# Residue replacements in a nanobody against Csm2

The target was the CRISPR system Cms protein Csm2 from Desulfobacterales, or possibly one domain of it.

Target sequence: MRVADEIKAHFDKNKNHQFGDVPASTIVKWAESCKFKERQLTPTQMRRFYDAIRGVWDDPKMKNMADGDKLEEMFLARLIFLRPAFAGAVRKNKIPPAFKEIMDQSIQKVKKKKDMYKFVKFFEAIIQYAE

Starting nanobody, numbered sequentially along the chain: QVQLQESGGGLVQAGGSLRLSCTASGRTFRIRVMGWFRQAPGKDREFVAAISWRDGTTDNAGSVKGRFTISRDNAKNTVYLQMNSLKPEDTAVYYCAALYYDREIGTFTVDYWGQGTQVTVSS

All structures and effects described here came from computed predictions rather than measurements.

## F108P

In the starting design, the first running best, CDR3 residue F108 rested against the target's E73, L76 and I80. Replacing it with proline was expected to reduce affinity. The mutant had no reliable binding pose, so its contacts could not be read. Proline reaches less far than phenylalanine and restricts the backbone, which may have left the loop unable to cover this largely hydrophobic patch.

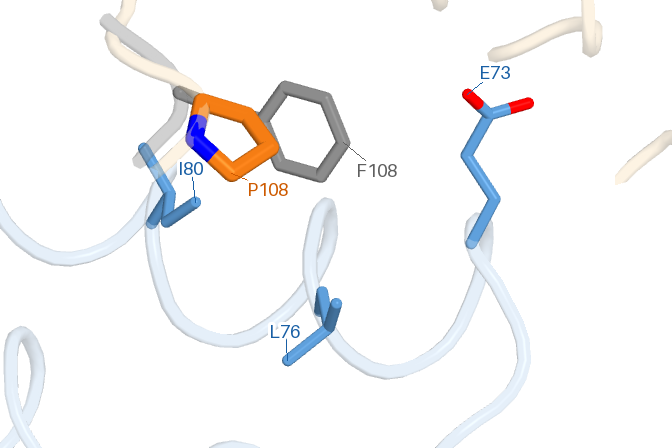
F108P beside target residues E73, L76 and I80, with the old side chain gray, the new one orange and the target's residues blue. These views use one predicted model apiece and draw its polar contacts as dashes; some don't hold up in repeat predictions, and the text doesn't count them.

## R32K

R32 in CDR1 lay against the target's E73 and formed a salt bridge with it. With lysine there, affinity was expected to fall, and no dependable pose emerged. Lysine keeps the positive charge, but it is shorter and lacks the flat guanidinium group that can offer a carboxylate two hydrogen bonds. Charge alone was apparently not enough.

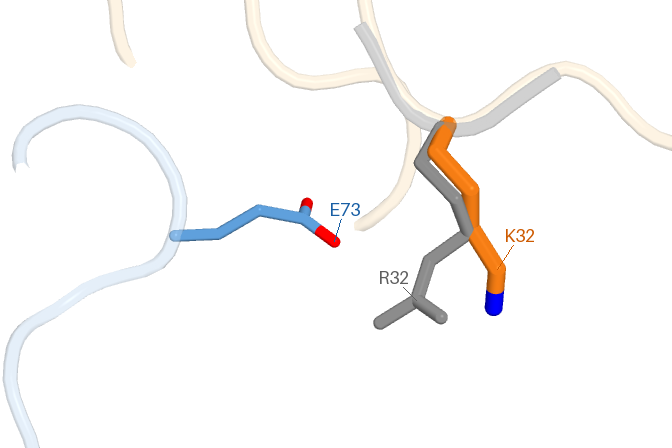
R32K laid onto the earlier design's pose, with target residue E73.

## I51E

I51 in CDR2 only grazed the target's M74. The glutamate replacement was expected to reduce affinity, and the mutant's placement was uncertain. Losing so faint a contact hardly explains this. The side chain at this position usually points into a nanobody's core, so a charge there may have disturbed the support for CDR2.

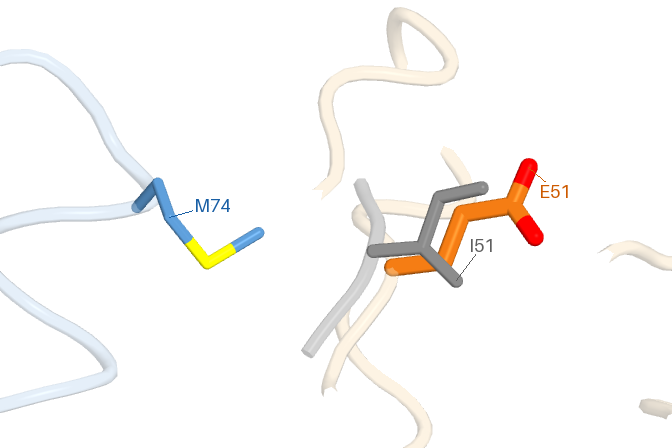
I51E with target residue M74.

## T109I

CDR3 residue T109 made marginal contact with the target's I80. Lower affinity was expected for the isoleucine mutant, which could not be positioned with confidence. A greasier side chain near I80 might seem attractive, and the contacts did not explain the result. The threonine hydroxyl may have helped to shape the loop.

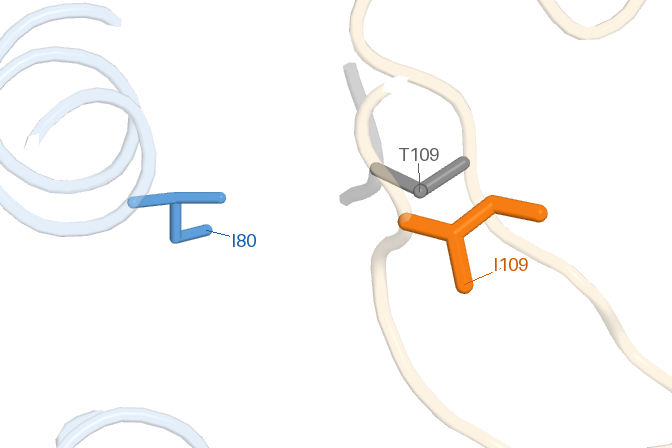
T109I with target residue I80.

## V33L and D59N

This mutant carried replacements in two loops. V33 in CDR1 sat among the target's E73, M74, A77 and F81, while D59 in CDR2 touched M74 and R78 and formed a salt bridge with the latter.

Together, the replacements were expected to reduce affinity sharply, and they left no credible pose. Leucine could have crowded the space that valine filled, and asparagine lacks the charge that paired with R78. Either or both could have been responsible.

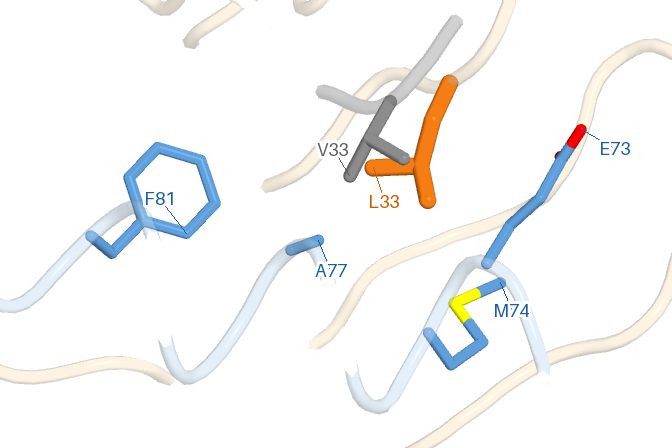
V33L with target residues E73, M74, A77 and F81.

## R32S

Serine next took the place of R32, the nanobody's salt-bridge partner for the target's E73. This was expected to reduce affinity, and the binding pose was again unresolved. Short and neutral, serine presumably supplied neither the charge pairing nor the packing that arginine had provided.

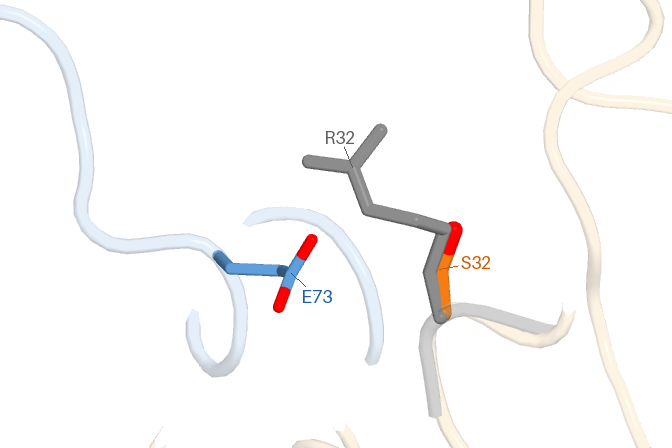
R32S laid onto the earlier design's pose, with target residue E73.

## D59E

The nanobody's D59, which touched the target's M74 and paired with R78, was lengthened to glutamate. Although the charge was preserved, a drop in affinity was expected. No trustworthy pose was obtained, but the extra methylene may have carried the carboxylate past its best position against R78. As with R32K, a conservative replacement did not guarantee an equivalent interaction.

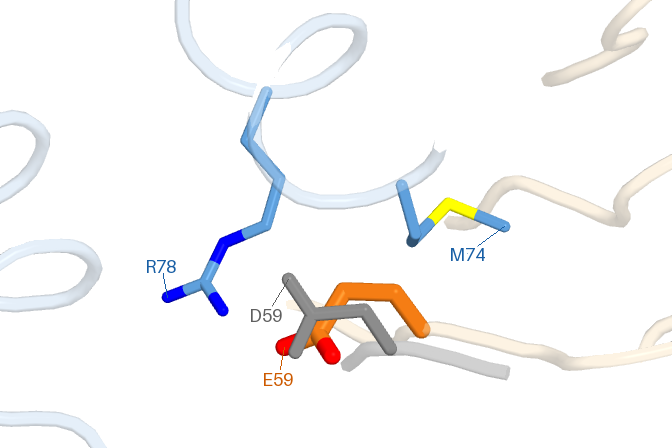
D59E with target residues M74 and R78.

## R32Y

Here the CDR1 arginine that met the target's E73 became tyrosine. The expected effect was reduced affinity, with no well-defined pose. Tyrosine offers bulk and a hydrogen-bond donor but no positive charge. Taken with lysine and serine, this suggested that the site needed arginine's combination of reach, charge and shape.

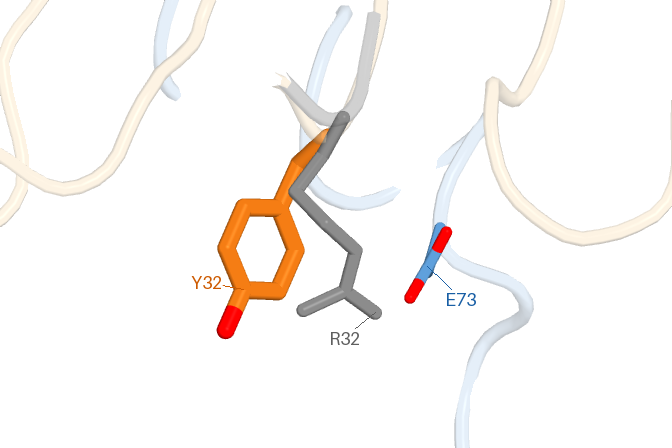
R32Y with target residue E73.

## F108Y

This replacement added a hydroxyl to F108, the CDR3 ring lying on the target's E73, L76 and I80. Affinity was expected to stay about the same. Y108 kept only L76 as a clear partner, suggesting that the full set of phenylalanine contacts was dispensable and that the hydroxyl offered no net benefit. The starting design remained the running best.

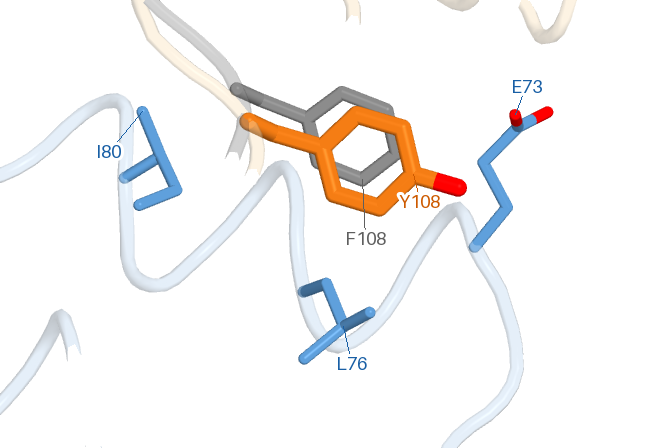
F108Y with target residues E73, L76 and I80.

## F108L

The same phenylalanine, in contact with the target's E73, L76 and I80, was then exchanged for leucine. This was expected to enhance affinity, and the mutant became the running best.

L108 itself pressed only on L76, but elsewhere the nanobody's A50 gained contact with the target's F81, and its V110 with I80. A smaller hydrophobic side chain may have let the neighbouring surfaces settle closer together, without the backbone restriction of proline. The benefit of a replacement can therefore appear at other residues.

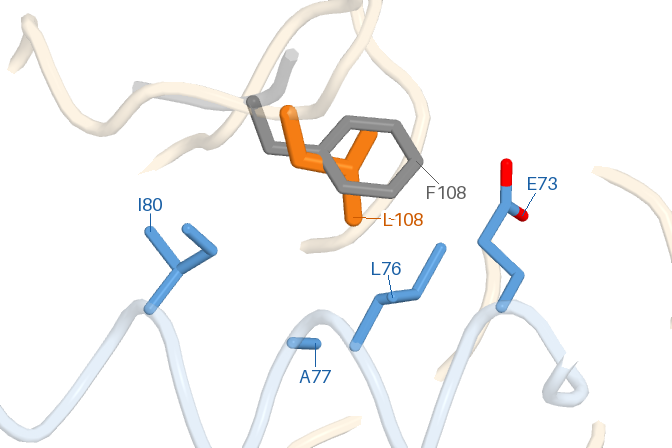
F108L with target residues E73, L76, A77 and I80.

## V110L

In the F108L design, CDR3 residue V110 touched the target's I80 and P84. Extending it to leucine was expected to enhance affinity further, so V110L joined F108L in the running best.

L110 lay against F81 and P84, while the nanobody's L108 now reached I80 and its framework residue D44 met the target's K92. In exchange, the nanobody's V33 lost contact with E73 and F81, and its K43 lost a backbone hydrogen bond to K92. The two leucines probably covered the hydrophobic face of the target helix well enough to outweigh those losses.

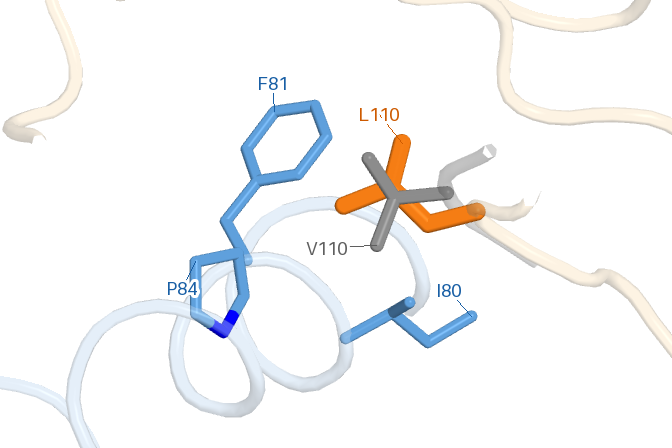
V110L with target residues I80, F81 and P84.

## S52A and W53L

Both replacements fell in CDR2. S52 had been hydrogen-bonded to the target's E73 in the starting design, but in the running best it only brushed E73 and M74. W53 had no consistent contact with the target.

The pair was expected to enhance affinity, and both were carried forward. A52 just skimmed M74, and L53 still had no regular partner. Farther away, the nanobody's F37 gained contact with the target's P84 and its D44 formed a salt bridge with R91, although its D55 came near the like-charged E72. The local contacts did not explain the gain. A reshaped CDR2 may have shifted how the nanobody sat, but neither replacement could be credited alone.

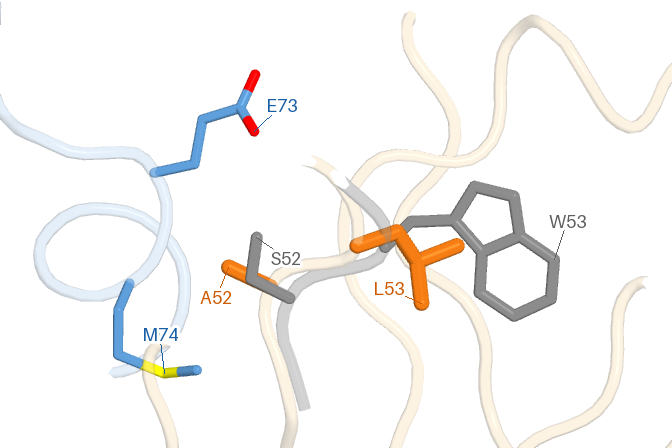
S52A and W53L with target residues E73 and M74.

## T57S

T57 in CDR2 leaned on the target's M74. Trimming it to serine was expected to leave affinity essentially unchanged, and the replacement was not kept. S57 retained only a faint contact with M74, so the threonine methyl group had probably contributed little.

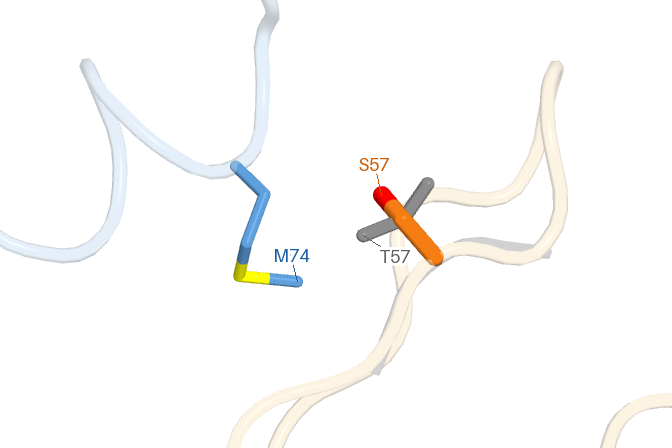
T57S with target residue M74.

## T107R

T107 in CDR3 lay just within reach of the target's Q108 and K111. No appreciable change in affinity was expected from arginine, and the running best stood. R107 settled against Q108, but the nanobody's I105 lost its own contact with that residue. One contact seemed simply to have been traded for another.

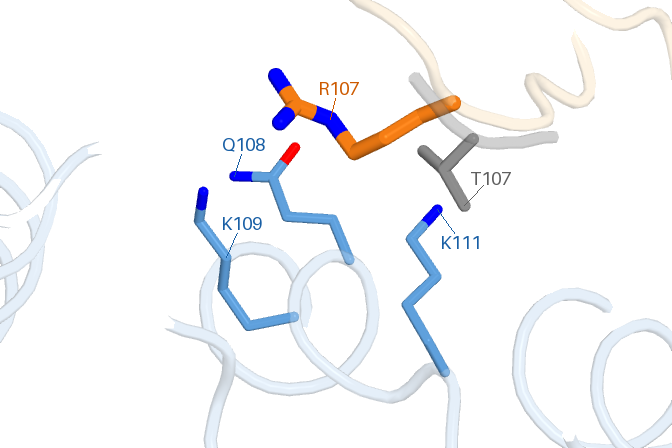
T107R with target residues Q108, K109 and K111.

## V33F

In the running best, CDR1 residue V33 touched the target's E73 and A77. Phenylalanine here was expected to reduce affinity greatly, and the mutant, which had no convincing pose, was dropped. The ring was probably too large for a position facing a small alanine on the target helix. The earlier mutant containing V33L fitted this reading, though D59N confounded that comparison.

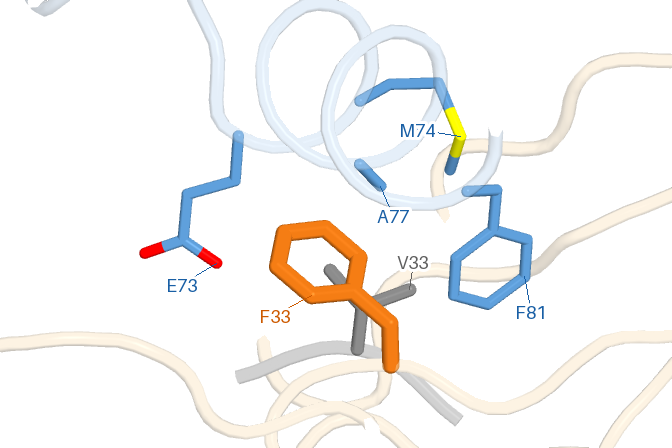
V33F with target residues E73, M74, A77 and F81.

## The resulting design and what Csm2 favored

The best design overall combined S52A, W53L, F108L and V110L. Its interface was modelled with confidence, and its expected affinity was far higher than that of the starting nanobody.

Final sequence: QVQLQESGGGLVQAGGSLRLSCTASGRTFRIRVMGWFRQAPGKDREFVAAIALRDGTTDNAGSVKGRFTISRDNAKNTVYLQMNSLKPEDTAVYYCAALYYDREIGTLTLDYWGQGTQVTVSS

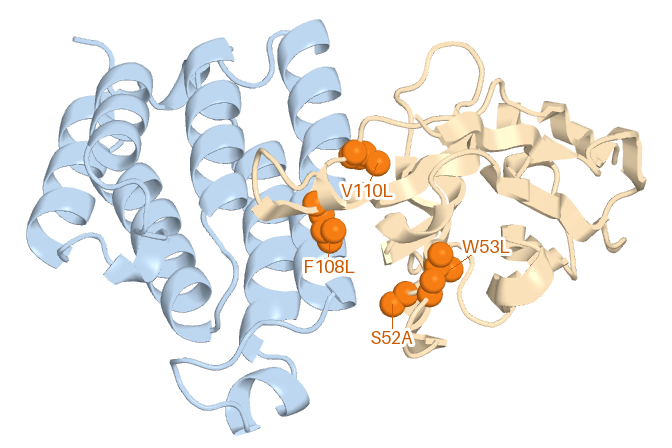
The whole final complex, with the target pale blue, the binder pale orange and the side chains that differ from the start as orange spheres.

The predictions favored hydrophobic coverage of the target's helical surface from M74 to P84. Leucines at nanobody positions 108 and 110 covered L76, I80, F81 and P84. The nanobody's F37, F47, A50, L99 and W113 completed that patch, although they were never varied. Position 33, facing the target's A77, appeared to need a compact side chain such as valine.

Around the patch, the predictions favored closely fitted charge pairs: arginine at nanobody position 32 for the target's E73, and aspartate at 59 for R78. The nanobody's R54 also paired with E73, and its D44 with R91 and K92, but neither was tested. Nanobody positions 57 and 107 tolerated the replacements tried, while alanine at 52 and leucine at 53 were favored as a pair.

The predictions argued against bulk at nanobody position 33, proline at 108, glutamate at 51 and isoleucine at 109, and against replacing R32 or D59, even with a residue of the same charge.